User: How can a small protein grip a surface where exposed hydrophobic side chains lie among lysines, arginine and polar groups? My target is the methylated-DNA-[protein]-cysteine S-methyltransferase DNA binding domain-containing protein.

Target sequence: MSYKKKSWQEKLQDKGNFPKVLNLEKRFPCYNAVHKMGAEEGDPIVLVNAGEIIEIMKRIPEGRLITIVEICKEIARKHHVKGCCSLTTGIFIMTAANAVKEAAAEGKILGIPYWRTLKADGYLNEKYPGGIEAQQRLLEKEGFKIIRKGKKSFVENYQNYLAFNADND

Starting 63-residue minibinder: MTAEEQLLEIISKMEDEKLREGMEEFIDLLSSDGYEEMFSVAKEYSEEEAVKILEKFVRTIFN

Modelled complex:
């Protein structure tokens, strides 16, 4: 085995041993987040690879948004379980964002509009390429209003723009 | 001390170098919400148990 790290694009294509269905335990690092989503100890939850997550991210059109919570709920619904791990989901969202930046430097277009994926409660993600400021510019071009609250920023009325919400669709 | 600093301290006590390196890479991908989420569970356990919880989680993701 070489010490060479896989590229972001290679990591995005990794299948891994996913999906994984586990019975929720309080010691799981994702426990509090999935419990807030409605899962109880003992309920089945799922971990999925980047492929499932980017397929959701790709479907978010200009003028619409999604948060990690809605991604997790959609995945849980698809797998007929009570929750989806927010930590692994967040890792693969970041993997996708980094892969887009990497591909762009190589003259490639991956077609994953990662900036339309927000943190819980509509907050911008400080880890995305170019930080908060870059994501804000991308979102403002699509007509969203960004509100600063201390060092954090969020999309004003983000709930009105959520994709996969039956009331908004 | 931030949740990120506290989590990094716990990770520094992992004895398996390959696992610690994997955890450090994983941690680089977390937003501040991810750090707080992970630490909020880990802090309910002894430091030794928190290390084991995090090691199991990394193995689950990267196996």
């Amino acid at each position: 085995m070489s010490y060479k790290k896989k590229s972001w694009q290679e990591k995005l294509q990794d299948k891994g041993n996913f999906p994984k269905v586990l019975n929720l335990e309080k010691r799981f690092p994702c426990y509090n987040a999935v419990h807030k989503m409605g899962a109880e100890e003992g309920d089945p939850i799922v971990l999925v690879n980047a492929g499932e997550i980017i397929e959701i991210m790709k479907r978010i059109p200009e003028g619409r948004l999604i948060t990690i919570v809605e991604i997790c709920k959609e995945i849980a619904r698809k797998h007929h379980v009570k929750g989806c791990c927010s930590l692994t989901t967040g890792i693969f969202i970041m993997t996708a964002a980094n892969a887009v930046k990497e591909a762009a430097a190589e003259g490639k277009i991956l077609g994953i509009p990662y900036w339309r994926t927000l943190k819980a409660d509509g907050y911008l993600n400080e880890k995305y390429p170019g930080g908060i400021e870059a994501q804000q510019r991308l979102l403002e071009k699509e007509g969203f209003k960004i509100i600063r609250k201390g060092k954090k920023s969020f999309v004003e009325n983000y709930q009105n723009y959520l994709a996969f919400n039956a009331d908004n669709d | 001390m931030t949740a990120e600093e506290q989590l990094l301290e716990i990770i520094s006590k992992m004895e398996d170098e390959k696992l610690r390196e994997g955890m450090e890479e994983f941690i680089d991908l977390l937003s501040s919400d991810g750090y707080e989420e992970m630490f909020s569970v880990a802090k309910e356990y002894s430091e030794e148990e928190a290390v084991k919880i995090l090691e199991k989680f990394v193995r689950t993701i990267f196996n």

Model: It has to cover the nonpolar surface while giving partners to any polar groups it cuts off from water. All structures and outcomes here are computed predictions, not measurements. Each mutant is compared with the template, the best design so far.

User: If F26Y/D33G were built, would it outbind the starting design?

Model: Probably not; it is predicted to fall far short. In the template, F26 in helix 2 rests on target I91, and D33 in helix 3 meets target K119. The mutant cannot be placed reliably, so its contacts offer no explanation.

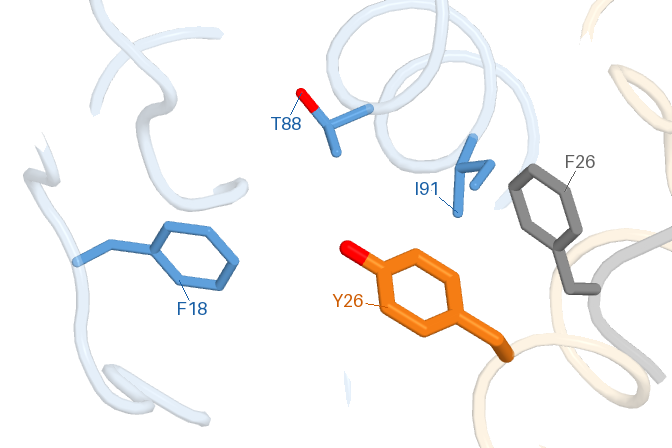
F26Y near target F18, T88 and I91, with the old side chain gray, the new one orange and target residues blue. Throughout, dashed lines are the polar contacts of just the one model drawn; the text goes by what most predictions agree on, which may be fewer bonds.

User: What does E37F/T60Y do to binding?

Model: It greatly weakens predicted binding. Binder E37 touches target A33 and L87 and hydrogen-bonds to S86, while T60 in helix 4 contacts target K20. The aromatic replacements may be too bulky, but the mutant's pose is too uncertain to tell.

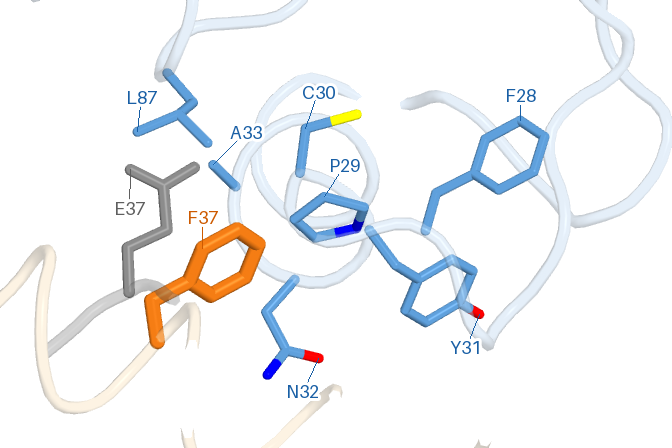
E37F beside target P29, N32, A33 and L87.

User: Is G34L/E44K harmful or helpful to the complex?

Model: Helpful, by prediction, and it becomes the template. In helix 3, leucine settles against target L87, which glycine only grazed. Binder E37 trades target S86 and L87 for a salt bridge with K36. K44 has no lasting contact, so leucine's hydrophobic packing is the likelier cause, though neither change is tested alone.

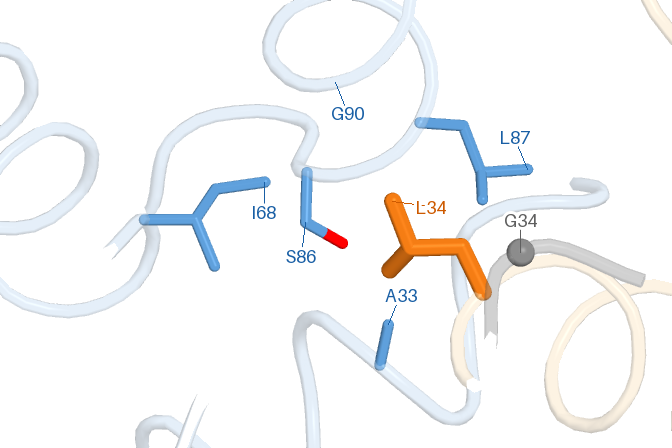
G34L among target I68, S86, L87 and G90.

User: Would F26I/E47R beat the template?

Model: Most likely, yes; predicted binding improves, and both changes carry forward. Binder F26 touches target L87 and I91, whereas the smaller isoleucine keeps only I91. Position 47 in helix 4 has no stable target contact either way. Isoleucine may fit more comfortably, but the contacts do not settle the cause.

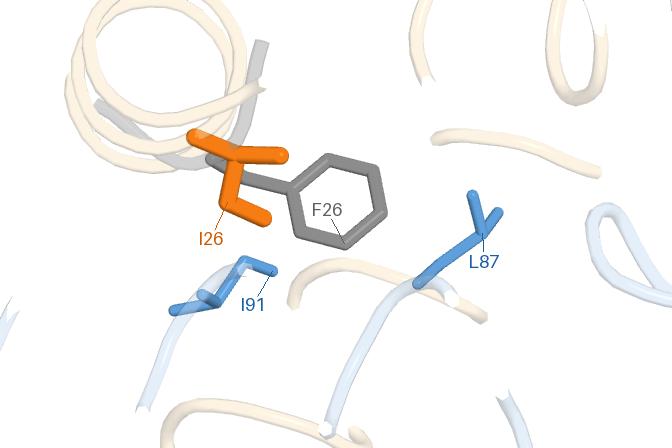
F26I beside target L87 and I91.

User: How does S31G/S32D affect binding?

Model: It weakens modelled binding. The binder's loop residue 31 stops leaning on target K119. Next door, aspartate loses serine's side-chain hydrogen bonds to target K119 and E126, keeping the backbone bond but placing negative charge near E126. Binder L30 also loses its backbone bond to target K127, perhaps because glycine loosens the loop.

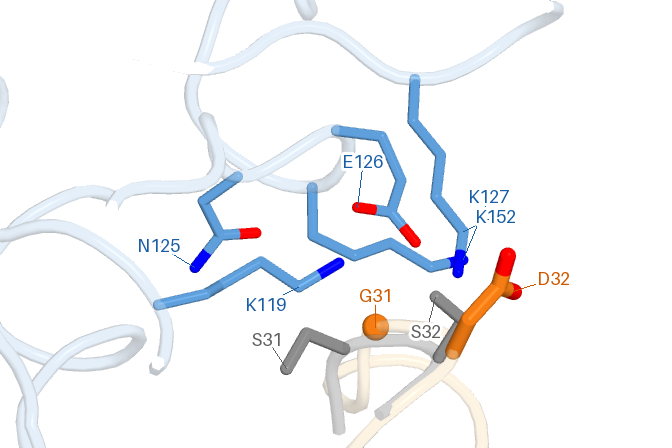
S31G/S32D near target K119, E126 and K127.

User: Does D28A/L34I harm or help?

Model: It is predicted to harm. Binder position 28 keeps its backbone bond to target K127. At 34, isoleucine retains target L87 but loses I68, possibly because it branches closer to the backbone. Binder D33's salt bridge to target K119 also disappears.

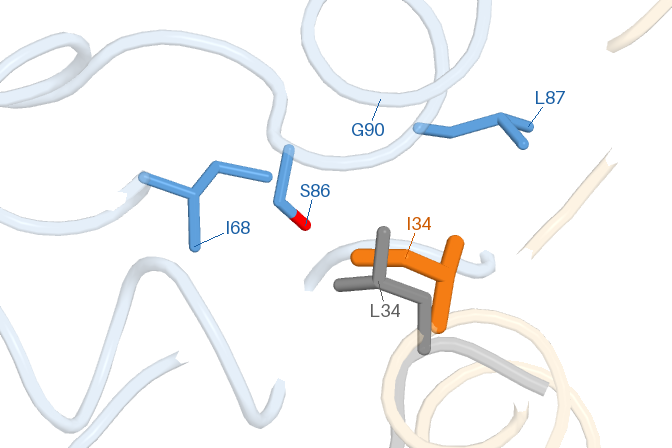
L34I beside target I68 and L87.

User: Would an S31G/S32D/K56R mutant bind better than the template?

Model: Probably not; it is expected to fall far short. The loop again loses its hold on target K119 and K127. D32 now forms salt bridges with target K119 and K152, though it remains near the like-charged E126. Adding K56R deepens the loss seen with S31G/S32D, yet neither side chain at 56 steadily touches the target, leaving the reason unclear.

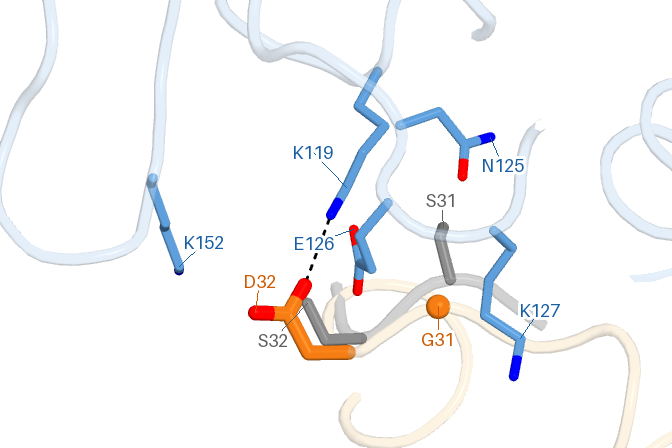
S31G/S32D near target K119, E126 and K152.

User: What happens to binding with K44H/F57A?

Model: It drops sharply in the prediction. F57 in helix 4 lies against target P29 and L87, while alanine scarcely reaches P29. Binder position 44 gives up only a glancing contact with target N32, so the missing ring is the more plausible cause.

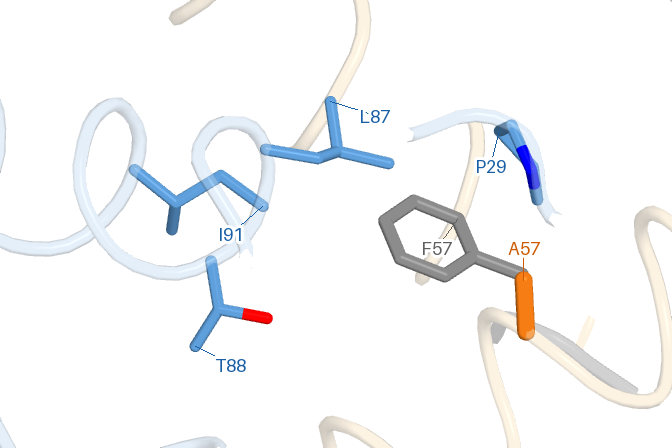
F57A facing target P29, L87, T88 and I91.

User: Is I27A/L54A good or bad for the complex?

Model: Bad, as modelled. Binder I27 and L54 only brush target K127 and P29, respectively, and A54 loses even that. Binder L30 and I53 lose contacts too, suggesting that the larger side chains brace the binder's helices.

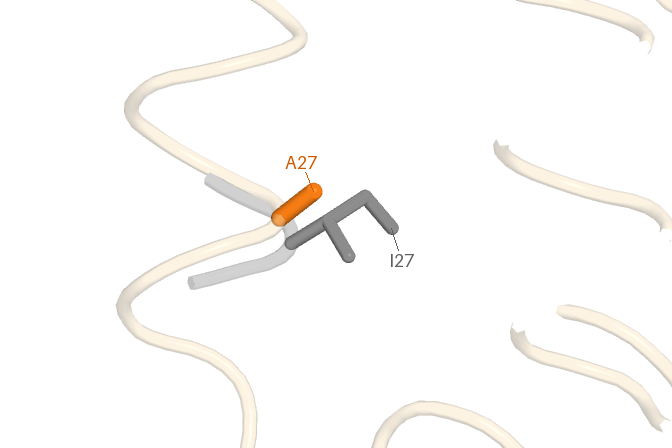
I27A, with no target residue close enough to be drawn.

User: If S31D/Y45E were made, would it outperform the template?

Model: Probably not; predicted binding is weaker. D31 still meets target K119, but glutamate at loop position 45 largely gives up tyrosine's contact with target R27. A broad ring may suit that arginine better than an opposite charge does. Polar links to target N32, K119 and K127 also go.

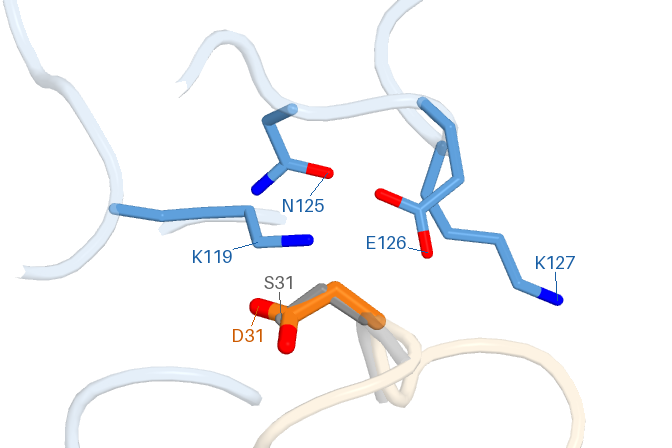
S31D near target K119, E126 and K127.

User: What does I11A/S32D/L34Q do to binding?

Model: It strengthens predicted binding, giving a new template. Q34 loses target I68 but stays against L87 and hydrogen-bonds to the S86 backbone, plausibly suiting a spot that is both greasy and polar. Binder Y35 and E37 gain hydrogen bonds to target K127 and S86, respectively. D32 rests against target E126 despite their like charges, and position 11 in helix 1 makes no lasting contact. No change can be credited alone.

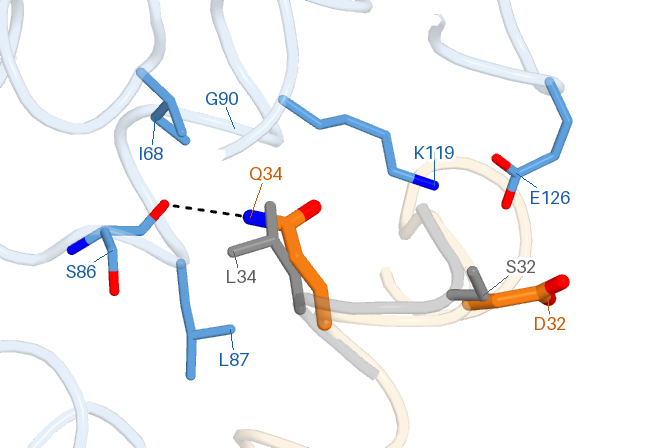
S32D/L34Q with target S86, L87, K119 and E126.

User: Is E25Y/F57I harmful or helpful?

Model: Very harmful, by prediction. In helix 2, Y25 replaces a salt bridge to target K11 with a hydrogen bond and spreads over target Y3, K4 and W8. But I57 keeps only target P29, abandoning L87, T88 and I91. Hydrophobicity without phenylalanine's reach seems insufficient there.

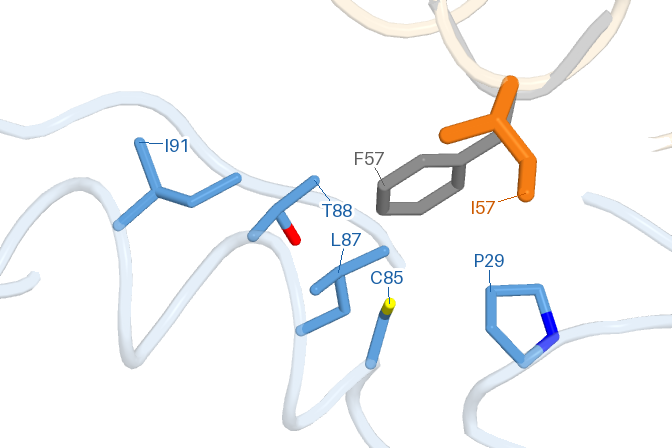
F57I facing target P29, L87, T88 and I91.

User: Would Q6R/Q34G/K44E improve on the template?

Model: Probably not; modelled binding is far weaker. Glycine loses the bond to target S86 and most contact with L87, and binder D33's salt bridge breaks. Binder positions 6 and 44 have little or no target contact, which points toward Q34G without isolating it.

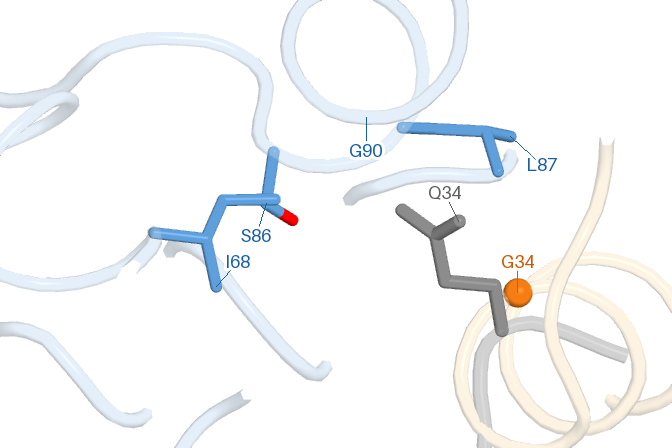
Q34G beside target S86 and L87.

User: How does binding respond to L30V/D33N/E37K?

Model: It is predicted to weaken greatly. V30 preserves leucine's contacts with target I91 and K127. However, neutral N33 cannot form the salt bridge to target K119, and K37 loses the hydrogen bond to target S86 and the contact with L87. Removing the acids is the likely cost.

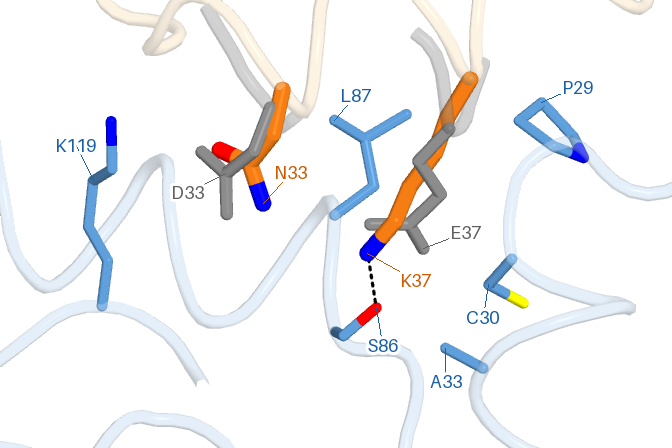
D33N/E37K near target A33, S86, L87 and K119.

User: Does D28N/F57E help or hurt the complex?

Model: It hurts badly in the prediction. N28 retains the backbone bond to target K127. E57 touches target L87 and hydrogen-bonds to T88, but loses P29 and I91. That bond probably cannot repay putting a charge into a largely nonpolar patch.

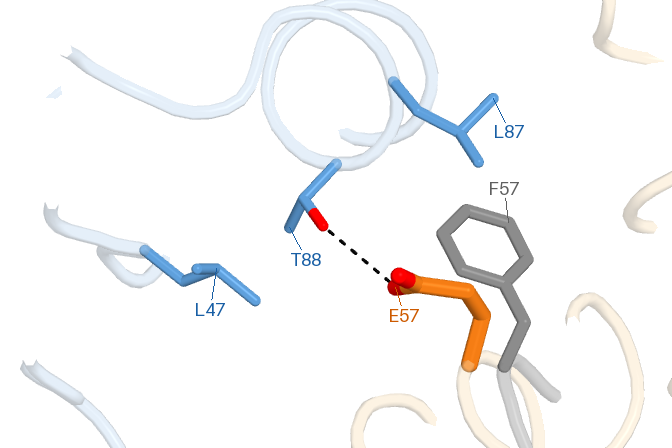
F57E near target L47, L87 and T88, with the old binder laid onto the new pose.

User: Assuming S31D/A42V/T60I were built, would it beat the template?

Model: Probably not; they are predicted to be about even, so the template stays. I60 adds target F18 to its contact with K20, while D31 remains on target K119 but approaches the negative E126. V42 makes no steady contact. The effects may cancel, or each may be small.

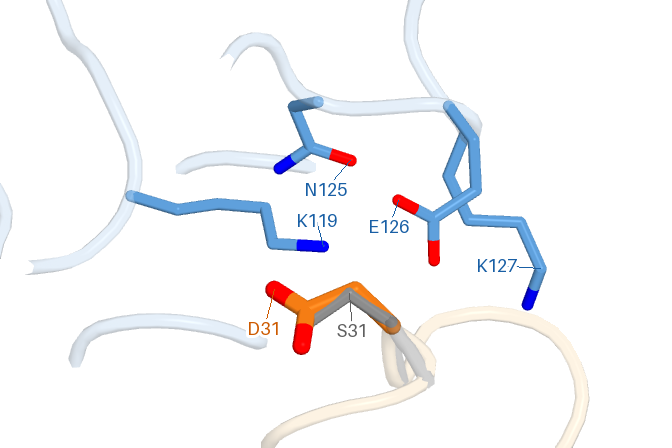
S31D beside target K119 and E126.

User: What does I26F/Q34G do to binding?

Model: It greatly weakens computed binding. G34 again gives up target S86 and most contact with L87. F26 reaches target L87 as well as I91, while binder F57 leaves I91 and picks up target C85, hinting that the rings compete for space. Either reversion could contribute.

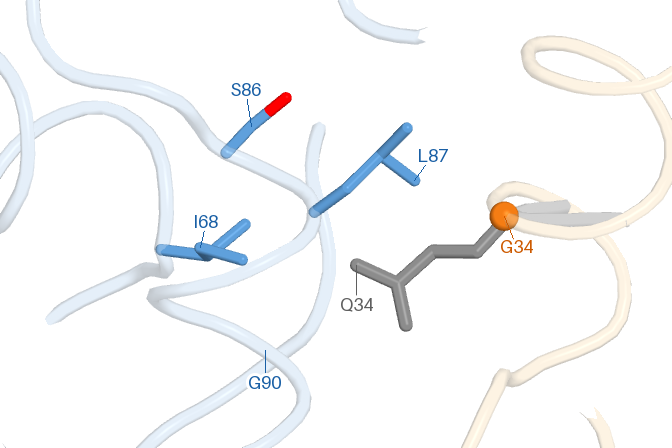
Q34G among target I68, S86, L87 and G90.

User: Which design is best overall?

Model: The one carrying I11A/F26I/S32D/G34Q/E44K/E47R, which is predicted to bind far better than the start.

Its sequence: MTAEEQLLEIASKMEDEKLREGMEEIIDLLSDDQYEEMFSVAKKYSREEAVKILEKFVRTIFN

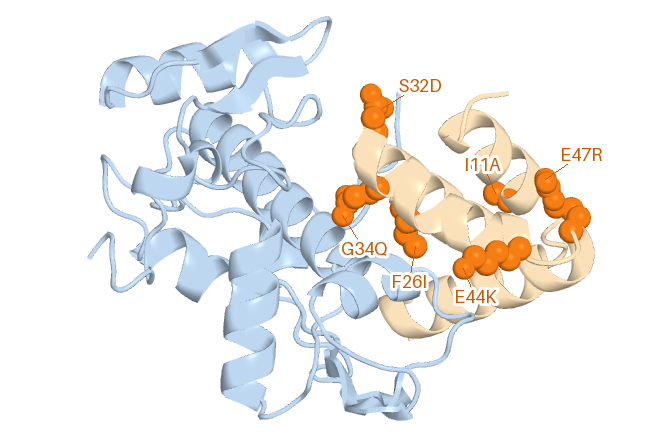
The final complex, with the target pale blue, the binder pale orange and side chains that differ from the start as orange spheres.

User: What does this target want from a binder?

Model: The predictions favor hydrophobic cover over target P29, L87, T88 and I91, centered on binder F57 and supported by I26, L30 and M38. At binder position 34, they favor a side chain that reaches target L87, such as leucine or, in the best design, glutamine, which also bonds to the S86 backbone.

Around that center, they favor acids at binder 33 and 37 for target K119 and S86, tyrosine at 45 against target R27, and a loop that holds target K127 through backbone hydrogen bonding. Aspartate at binder 32 appears in both better and worse mutants, so its own value is uncertain.

Because the changes come in groups, these preferences are inferences. The predictions disfavor mutants with glycine at binder 31 or 34, alanines at 27 and 54, loss of the acids at 33 and 37, or a smaller or charged replacement for F57.